Reading a nanobody interface on a Uma2 family endonuclease

A tyrosine on a strand of the target, a Uma2 family endonuclease from Moraxella bovis, offers a binder both an aromatic ring and backbone hydrogen bonds. Around it lie phenylalanines, acidic residues and another accessible strand. Every structure and binding outcome here is computed, not measured.

Target sequence: MVFDKTDVKGDDIFATKPVIMFEILTHKNKHLLNAKFEHYQKIDTLQEYVLVDLNNPQILVYRKDNHWQKELLSFDDKLYLKSVDYTVKVADIYENIEF

Starting nanobody sequence: EVQLVESGGGLVQAGDSLRLSCTASGRILLILRMAWFRQAPGKEREFVSVIRWQTGRTDYADSVRGRFSISADSAKNTVYLQMNSLKPEDTAVYYCAVLGLFGGSGGDTWILRIHWGQGTQVTVSS

Numbering runs sequentially along each chain and follows no antibody scheme. Mutations are always in the binder, and each design is built from the running best, initially the starting nanobody. Its CDR1 and CDR2 loops meet the target's Tyr86, while CDR3 makes backbone hydrogen bonds with the target's Ile20, Phe22 and Ile24.

Problem 1. What is the net effect on binding when the running best is altered to give V50I/Q54L/L112F/I114M?

Solution. A large net loss is predicted. In the starting design, the binder's Val50 grazes the target's Phe3, and Gln54 lies against the target's Tyr86. In CDR3, Leu112 fits among the target's Phe14, Ile20 and Val84, and Ile114 touches Phe3 and Phe14. The variant has no reliable placement. Crowding by the new phenylalanine is plausible, but no mutation is isolated.

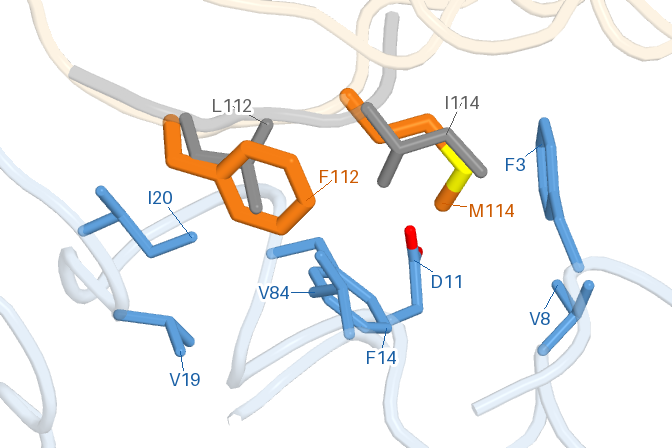
I114M and L112F near the target's Phe3, Phe14, Ile20 and Val84, with old side chains gray, new ones orange and target residues blue. Each close-up shows one of several predicted models, with close polar atoms joined by dashes; a bond that most other predictions lack is treated as absent in the text.

Problem 2. Can L32A/R33F/V50I/L99M out-bind the running best?

Solution. No, it is predicted to fall far short. In CDR1, Arg33 forms a salt bridge with the target's Asp4, and Leu32 rests against the target's Tyr86. The binder's Val50 and Leu99 lie by the target's Phe3. Phenylalanine cannot pair with an acid and alanine offers less surface, which may be why the model finds no convincing complex.

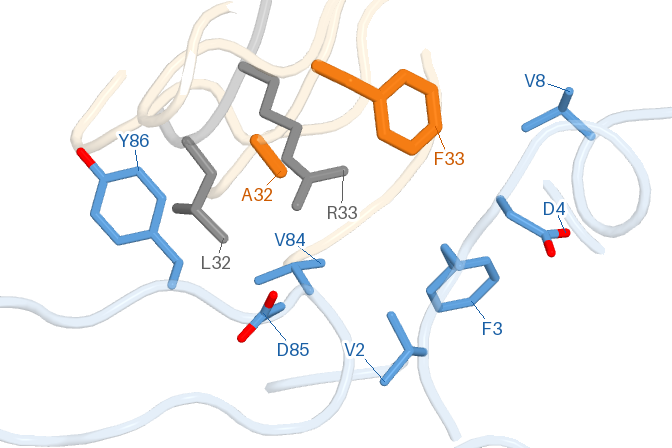
R33F and L32A near the target's Phe3, Asp4 and Tyr86.

Problem 3. What is the likely effect of L32M/D108E?

Solution. Likely no real change in binding, so the running best stays. The binder's Met32 touches the target's Val84 as well as Tyr86, but positions 32 and 54 lose their backbone hydrogen bonds with that tyrosine. In CDR3, Glu108 keeps the backbone bond to the target's Ile24 and adds a hydrogen bond to the target's Asn29. Gains and losses may cancel.

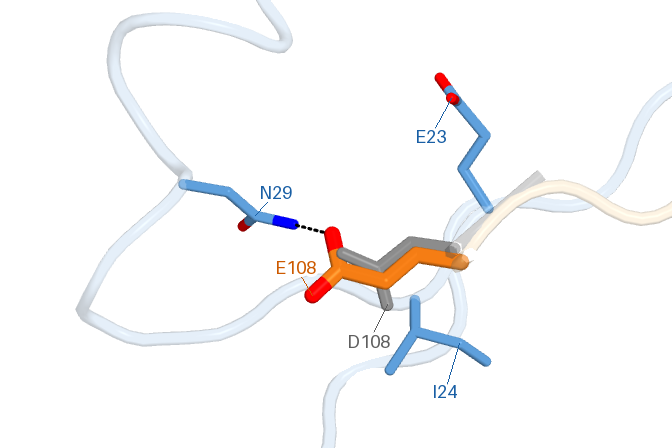
D108E beside the target's Glu23, Ile24 and Asn29.

Problem 4. Determine whether L30Q/T109N retains, exceeds or falls short of the binding of the running best.

Solution. It falls far short in the prediction. The binder's Leu30 makes a nonpolar contact with the target's Val88, and Thr109 hydrogen-bonds to the target's Glu23. The variant cannot be placed with confidence. A polar glutamine may suit valine poorly, and asparagine may lack threonine's bonding geometry.

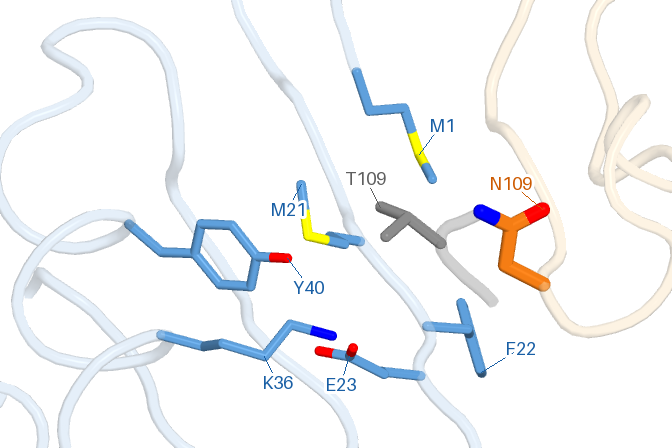
T109N near the target's Met21, Glu23 and Tyr40.

Problem 5. What is the net effect on binding of R33Q/L101R?

Solution. The computed result is a large loss. Glutamine removes the charge that pairs the binder's Arg33 with the target's Asp4, while arginine brings a charge to where Leu101 of CDR3 meets the target's Phe22. Either could explain the lack of a dependable binding mode.

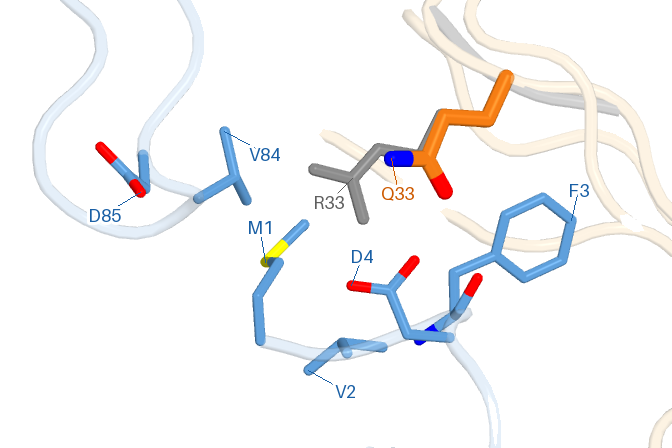
R33Q, laid onto the earlier design's pose, near the target's Val2, Phe3 and Asp4.

Problem 6. Can L29M/L32F/L101V/W110L out-bind the running best?

Solution. No, its predicted binding is far weaker. The binder's Leu29, Leu101 and Trp110 all touch the target's Phe22, and Leu32 touches the target's Tyr86. The replacements remain hydrophobic, yet no trustworthy complex emerges. Reshaping so much of the surface around one ring may spoil the fit.

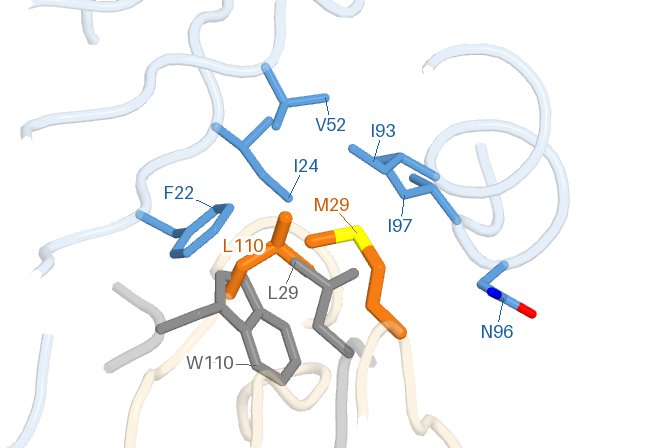
L29M and W110L near the target's Phe22, Ile24, Asn96 and Ile97.

Problem 7. What is the likely effect of L32W/V50Y/T109Q/I111D?

Solution. Likely a large loss in binding, with the binder's position left uncertain. Bulky rings replace its Leu32 and Val50, beside the target's Tyr86 and Phe3. Its Thr109, bonded to the target's Glu23, grows longer, and an acid replaces Ile111 against the target's nonpolar Pro18 and Met21. Both crowding and a misplaced charge could contribute.

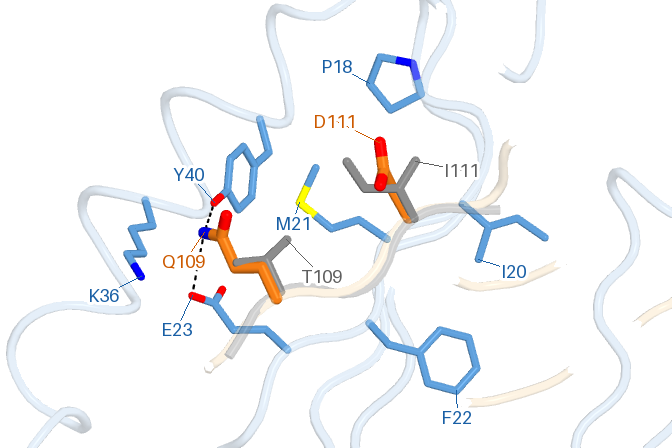
T109Q and I111D near the target's Pro18, Met21 and Glu23.

Problem 8. Determine whether I31V/L32E/V98L/L101Y retains, exceeds or falls short of the binding of the running best.

Solution. It is modelled to fall far short, without a credible docking. The binder's Ile31 and Val98 only brush the target. More suspect are a charge replacing Leu32 against the target's Tyr86 and a larger ring replacing Leu101 against the target's Phe22, though their effects cannot be separated.

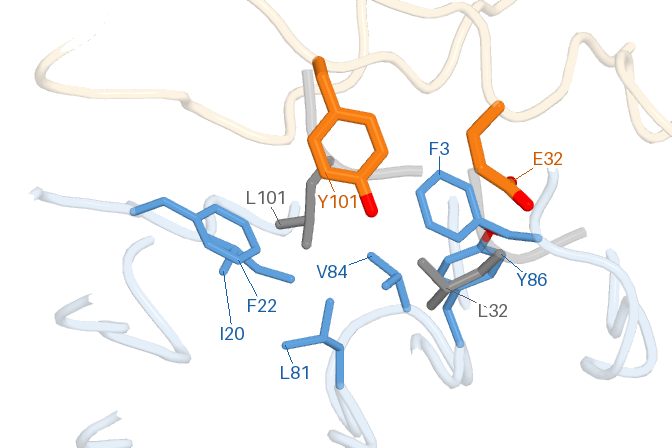
L101Y and L32E near the target's Phe22, Val84 and Tyr86.

Problem 9. What is the net effect on binding of T109E/I111L?

Solution. A large net loss is expected, and the complex is unresolved. The binder's Thr109 hydrogen-bonds to the target's Glu23, so glutamate there would probably face a like charge. I111L looks milder, but changes the branching against the target's Pro18 and Met21.

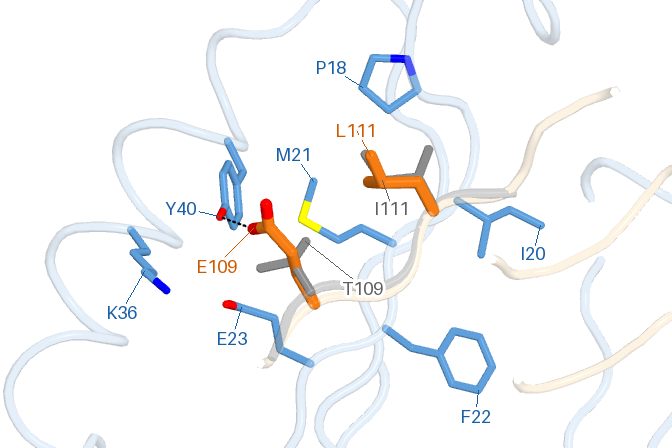
T109E and I111L near the target's Pro18, Met21 and Glu23.

Problem 10. Can L30W/I111Q out-bind the running best?

Solution. No, the prediction puts it far behind. Tryptophan may be too large for the place of the binder's Leu30 by the target's Val88, and glutamine too polar for that of Ile111 by the target's Met21. No firm placement is available to check either idea.

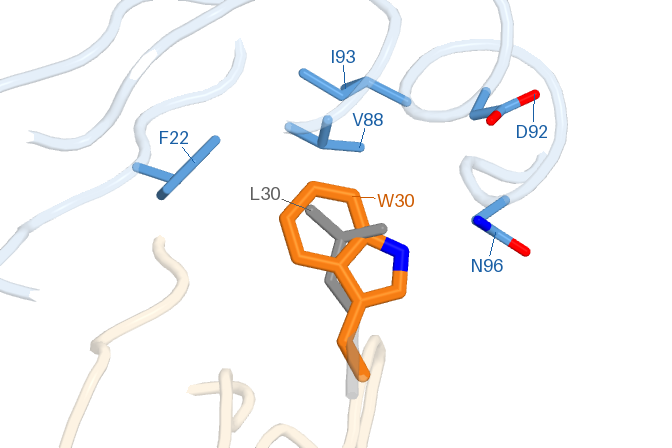
L30W near the target's Phe22, Val88 and Ile93.

Problem 11. What is the likely effect of L29N/R33I?

Solution. Likely a large loss in binding, with no settled orientation. The binder's Leu29 nestles against the target's Phe22 and Ile97, where asparagine offers less nonpolar surface. Isoleucine cannot reproduce the bonds from the binder's Arg33 to the target's Asp4 and Val2 backbone. CDR1 may thus lose its hold on separate patches at once.

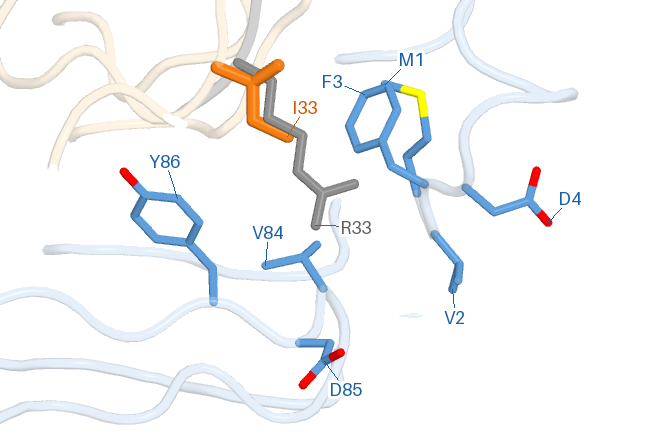
R33I near the target's Val2, Phe3 and Asp4.

Problem 12. Determine whether L30A/A35Y retains, exceeds or falls short of the binding of the running best.

Solution. Its computed binding falls far short. Trimming the binder's Leu30 could leave a gap by the target's Val88, while enlarging Ala35 could crowd the target's Phe3. These remain inferences, since the model cannot position the variant reliably.

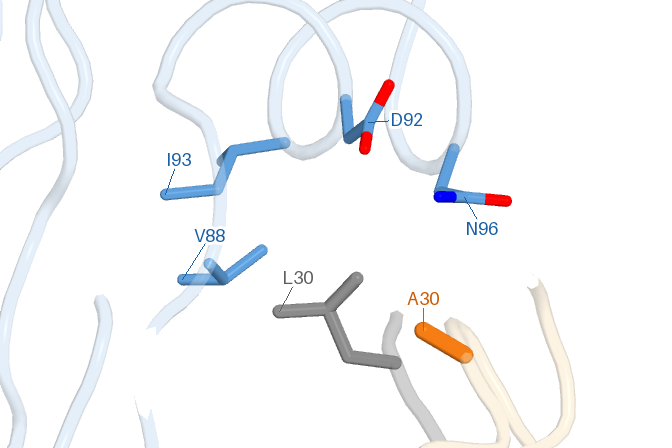
L30A near the target's Val88, Ile93 and Asn96.

Problem 13. What is the net effect on binding of Q54D/D108G?

Solution. A large net gain is predicted, and this becomes the running best. In CDR2, Asp54 stays against the target's Tyr86 but hydrogen-bonds to the Thr87 backbone instead of the tyrosine. The binder's Ile31 takes over Leu32's backbone bond with Tyr86, and its Arg52 gains a bond to the target's Asp85 backbone. Gly108 keeps the backbone bond to the target's Ile24 while shedding a charge near Glu23. Better seating, less repulsion or both may be responsible.

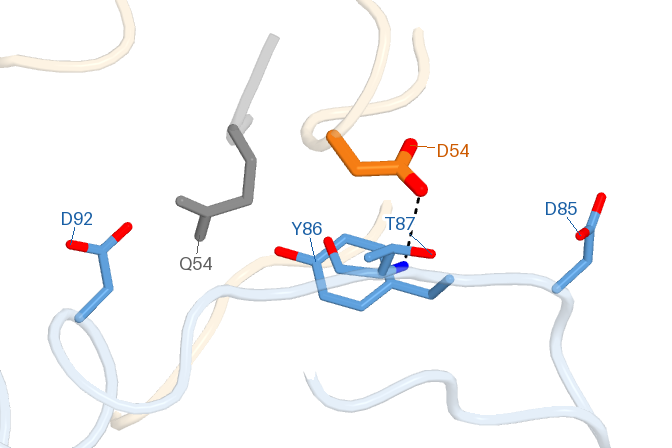
Q54D beside the target's Asp85, Tyr86 and Thr87.

Problem 14. Can R52K/W110F out-bind the running best?

Solution. Yes, it is predicted to, and both mutations carry forward. The binder's Lys52 keeps the salt bridge and backbone hydrogen bond that arginine now makes with the target's Asp85. The binder's Phe110 retains the backbone bond to the target's Phe22 and contact with Ile24, but no longer leans on Phe22. The contacts do not explain the gain.

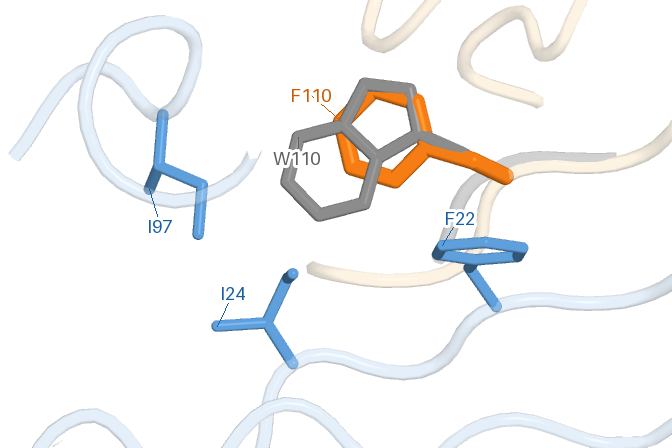
W110F beside the target's Phe22, Ile24 and Ile97.

Problem 15. What is the likely effect of A35V/L99E/T109I/F110I?

Solution. Likely a loss in binding. The binder shifts, and its Val35 and Glu99 lose the contacts their predecessors make with the target's Phe3. Its Ile109 touches more of the target, including Met21 and Tyr40, but cannot hydrogen-bond to Glu23 through its side chain. Ile110 keeps phenylalanine's contacts. The salt bridge from the binder's Lys52 to the target's Asp85 also breaks, so the added surface apparently fails to compensate.

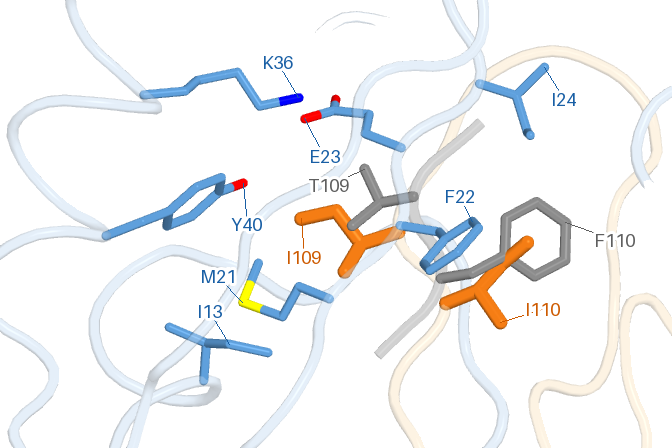
T109I and F110I near the target's Met21, Glu23, Ile24 and Tyr40.

Problem 16. Determine whether L32V/L101V/G106E/G108T retains, exceeds or falls short of the binding of the running best.

Solution. It exceeds it in the prediction and becomes the running best. The binder's Val32 still touches the target's Val84 and Tyr86, and Val101 still touches the target's Phe22. Position 106 has no lasting contact before or after. The binder's Thr108 keeps its backbone bond, nestles against the target's Ile24 and adds hydrogen bonds to the target's Glu23 and Asn29. That makes threonine a plausible contributor, although the binder's Leu29 and Leu30 also gain contacts.

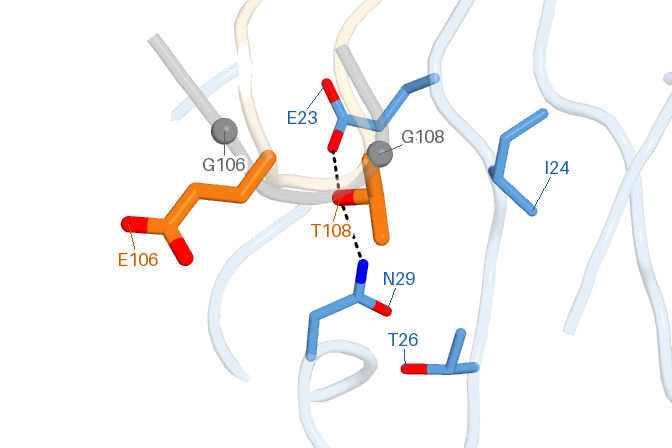
G108T and G106E near the target's Glu23, Ile24, Thr26 and Asn29.

Problem 17. What is the net effect on binding of L30Q/D54N?

Solution. The model gives a large net loss. The binder's Gln30 gains a hydrogen bond to the target's Tyr86 but loses leucine's contact with Phe22. The binder's Asn54 keeps aspartate's contacts and adds a backbone bond with Tyr86, while Lys52 loses its salt bridge to the target's Asp85. The new hydrogen bonds seem not to repay the lost nonpolar contact and charge pair.

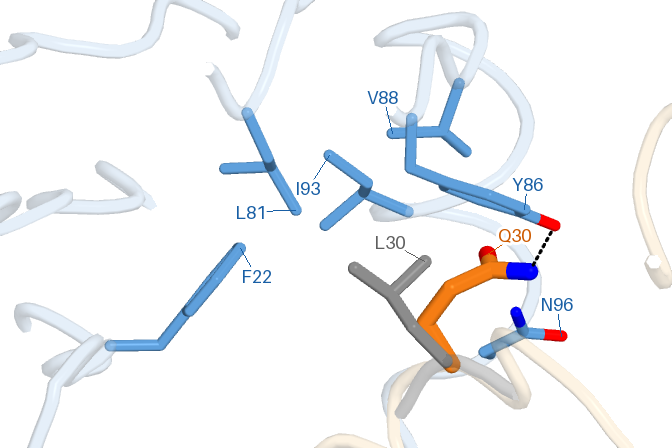
L30Q among the target's Phe22, Tyr86 and Val88.

Problem 18. Can I28F/A35V/L99F/T109M out-bind the running best?

Solution. No, it is predicted to fall short. The binder's position 28 only skims the target's Asn96 either way. Its Val35 loses the target's Phe3, and Phe99 keeps Phe14 but loses Val2 and Phe3. Its Met109 trades the hydrogen bond to the target's Glu23 for contact with Met21, Glu23 and Tyr40. As in design 15, losing Phe3 contacts and that bond may outweigh the extra surface.

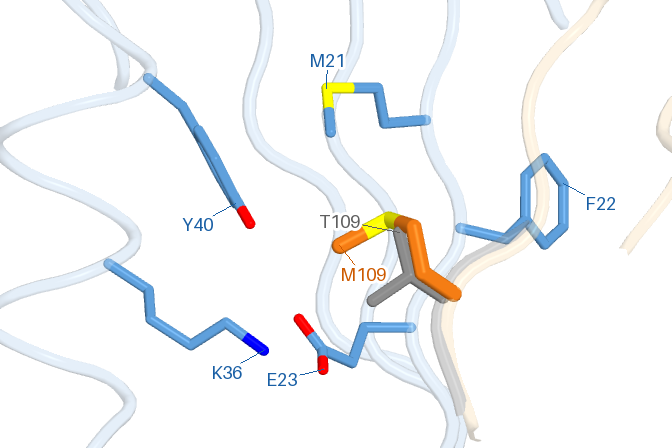
T109M near the target's Met21, Glu23 and Tyr40.

Problem 19. What is the likely effect of D54N/L112V?

Solution. Likely a loss in binding. The binder's Asn54 still engages the target's Tyr86 and Thr87, and Val112 keeps leucine's contacts with the target's Phe14 and Ile20. Elsewhere, small gains accompany the binder's Leu30 leaving Tyr86 and its framework leaving the target's Asp7 and Val8. The contacts give no clear cause, though D54N recurs from design 17.

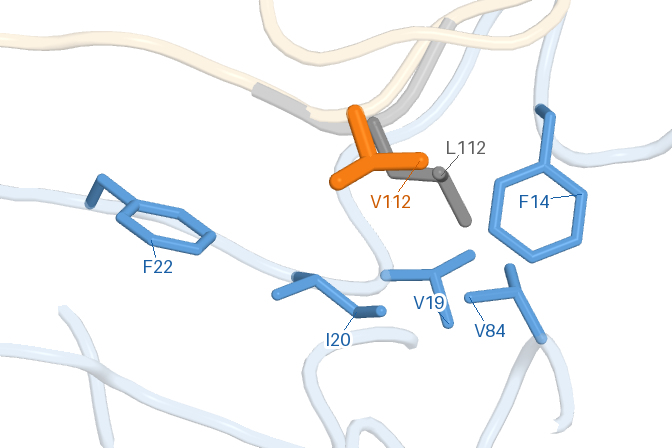
L112V near the target's Phe14, Ile20 and Val84.

The best overall is design 16, which carries L32V/R52K/Q54D/L101V/G106E/D108T/W110F relative to the start. It has a confidently modelled interface and far stronger predicted binding.

Final nanobody sequence: EVQLVESGGGLVQAGDSLRLSCTASGRILLIVRMAWFRQAPGKEREFVSVIKWDTGRTDYADSVRGRFSISADSAKNTVYLQMNSLKPEDTAVYYCAVLGVFGGSEGTTFILRIHWGQGTQVTVSS

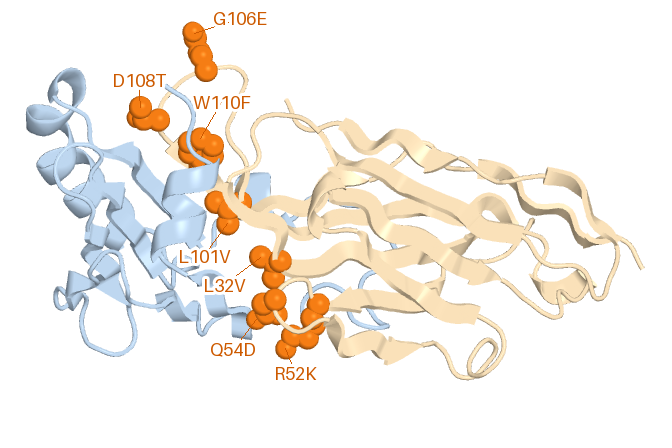
The whole final complex, with the target pale blue, the binder pale orange and side chains that differ from the start as orange spheres.

The predictions favor aliphatic binder residues around the target's aromatic rings: leucines at 29 and 30 and valine at 101 by Phe22, valine at 32 by Tyr86, and Leu99, Leu112 and Ile114 by Phe14, with a small Ala35 by Phe3. They favor a CDR3 that bonds to the backbone of the target's Ile20, Phe22 and Ile24, with threonines at 108 and 109 for Glu23, phenylalanine at 110 and isoleucine at 111. Near the target's Asp85 and Thr87, they favor a positive charge at binder position 52 and aspartate at 54.

Because mutations always come in groups, the cautions are provisional. The predictions disfavor replacing the binder's Leu30, Arg33 or Thr109, enlarging Ala35, putting polar or charged groups at 99 or 111, and giving up the salt bridge to the target's Asp85 for contacts elsewhere.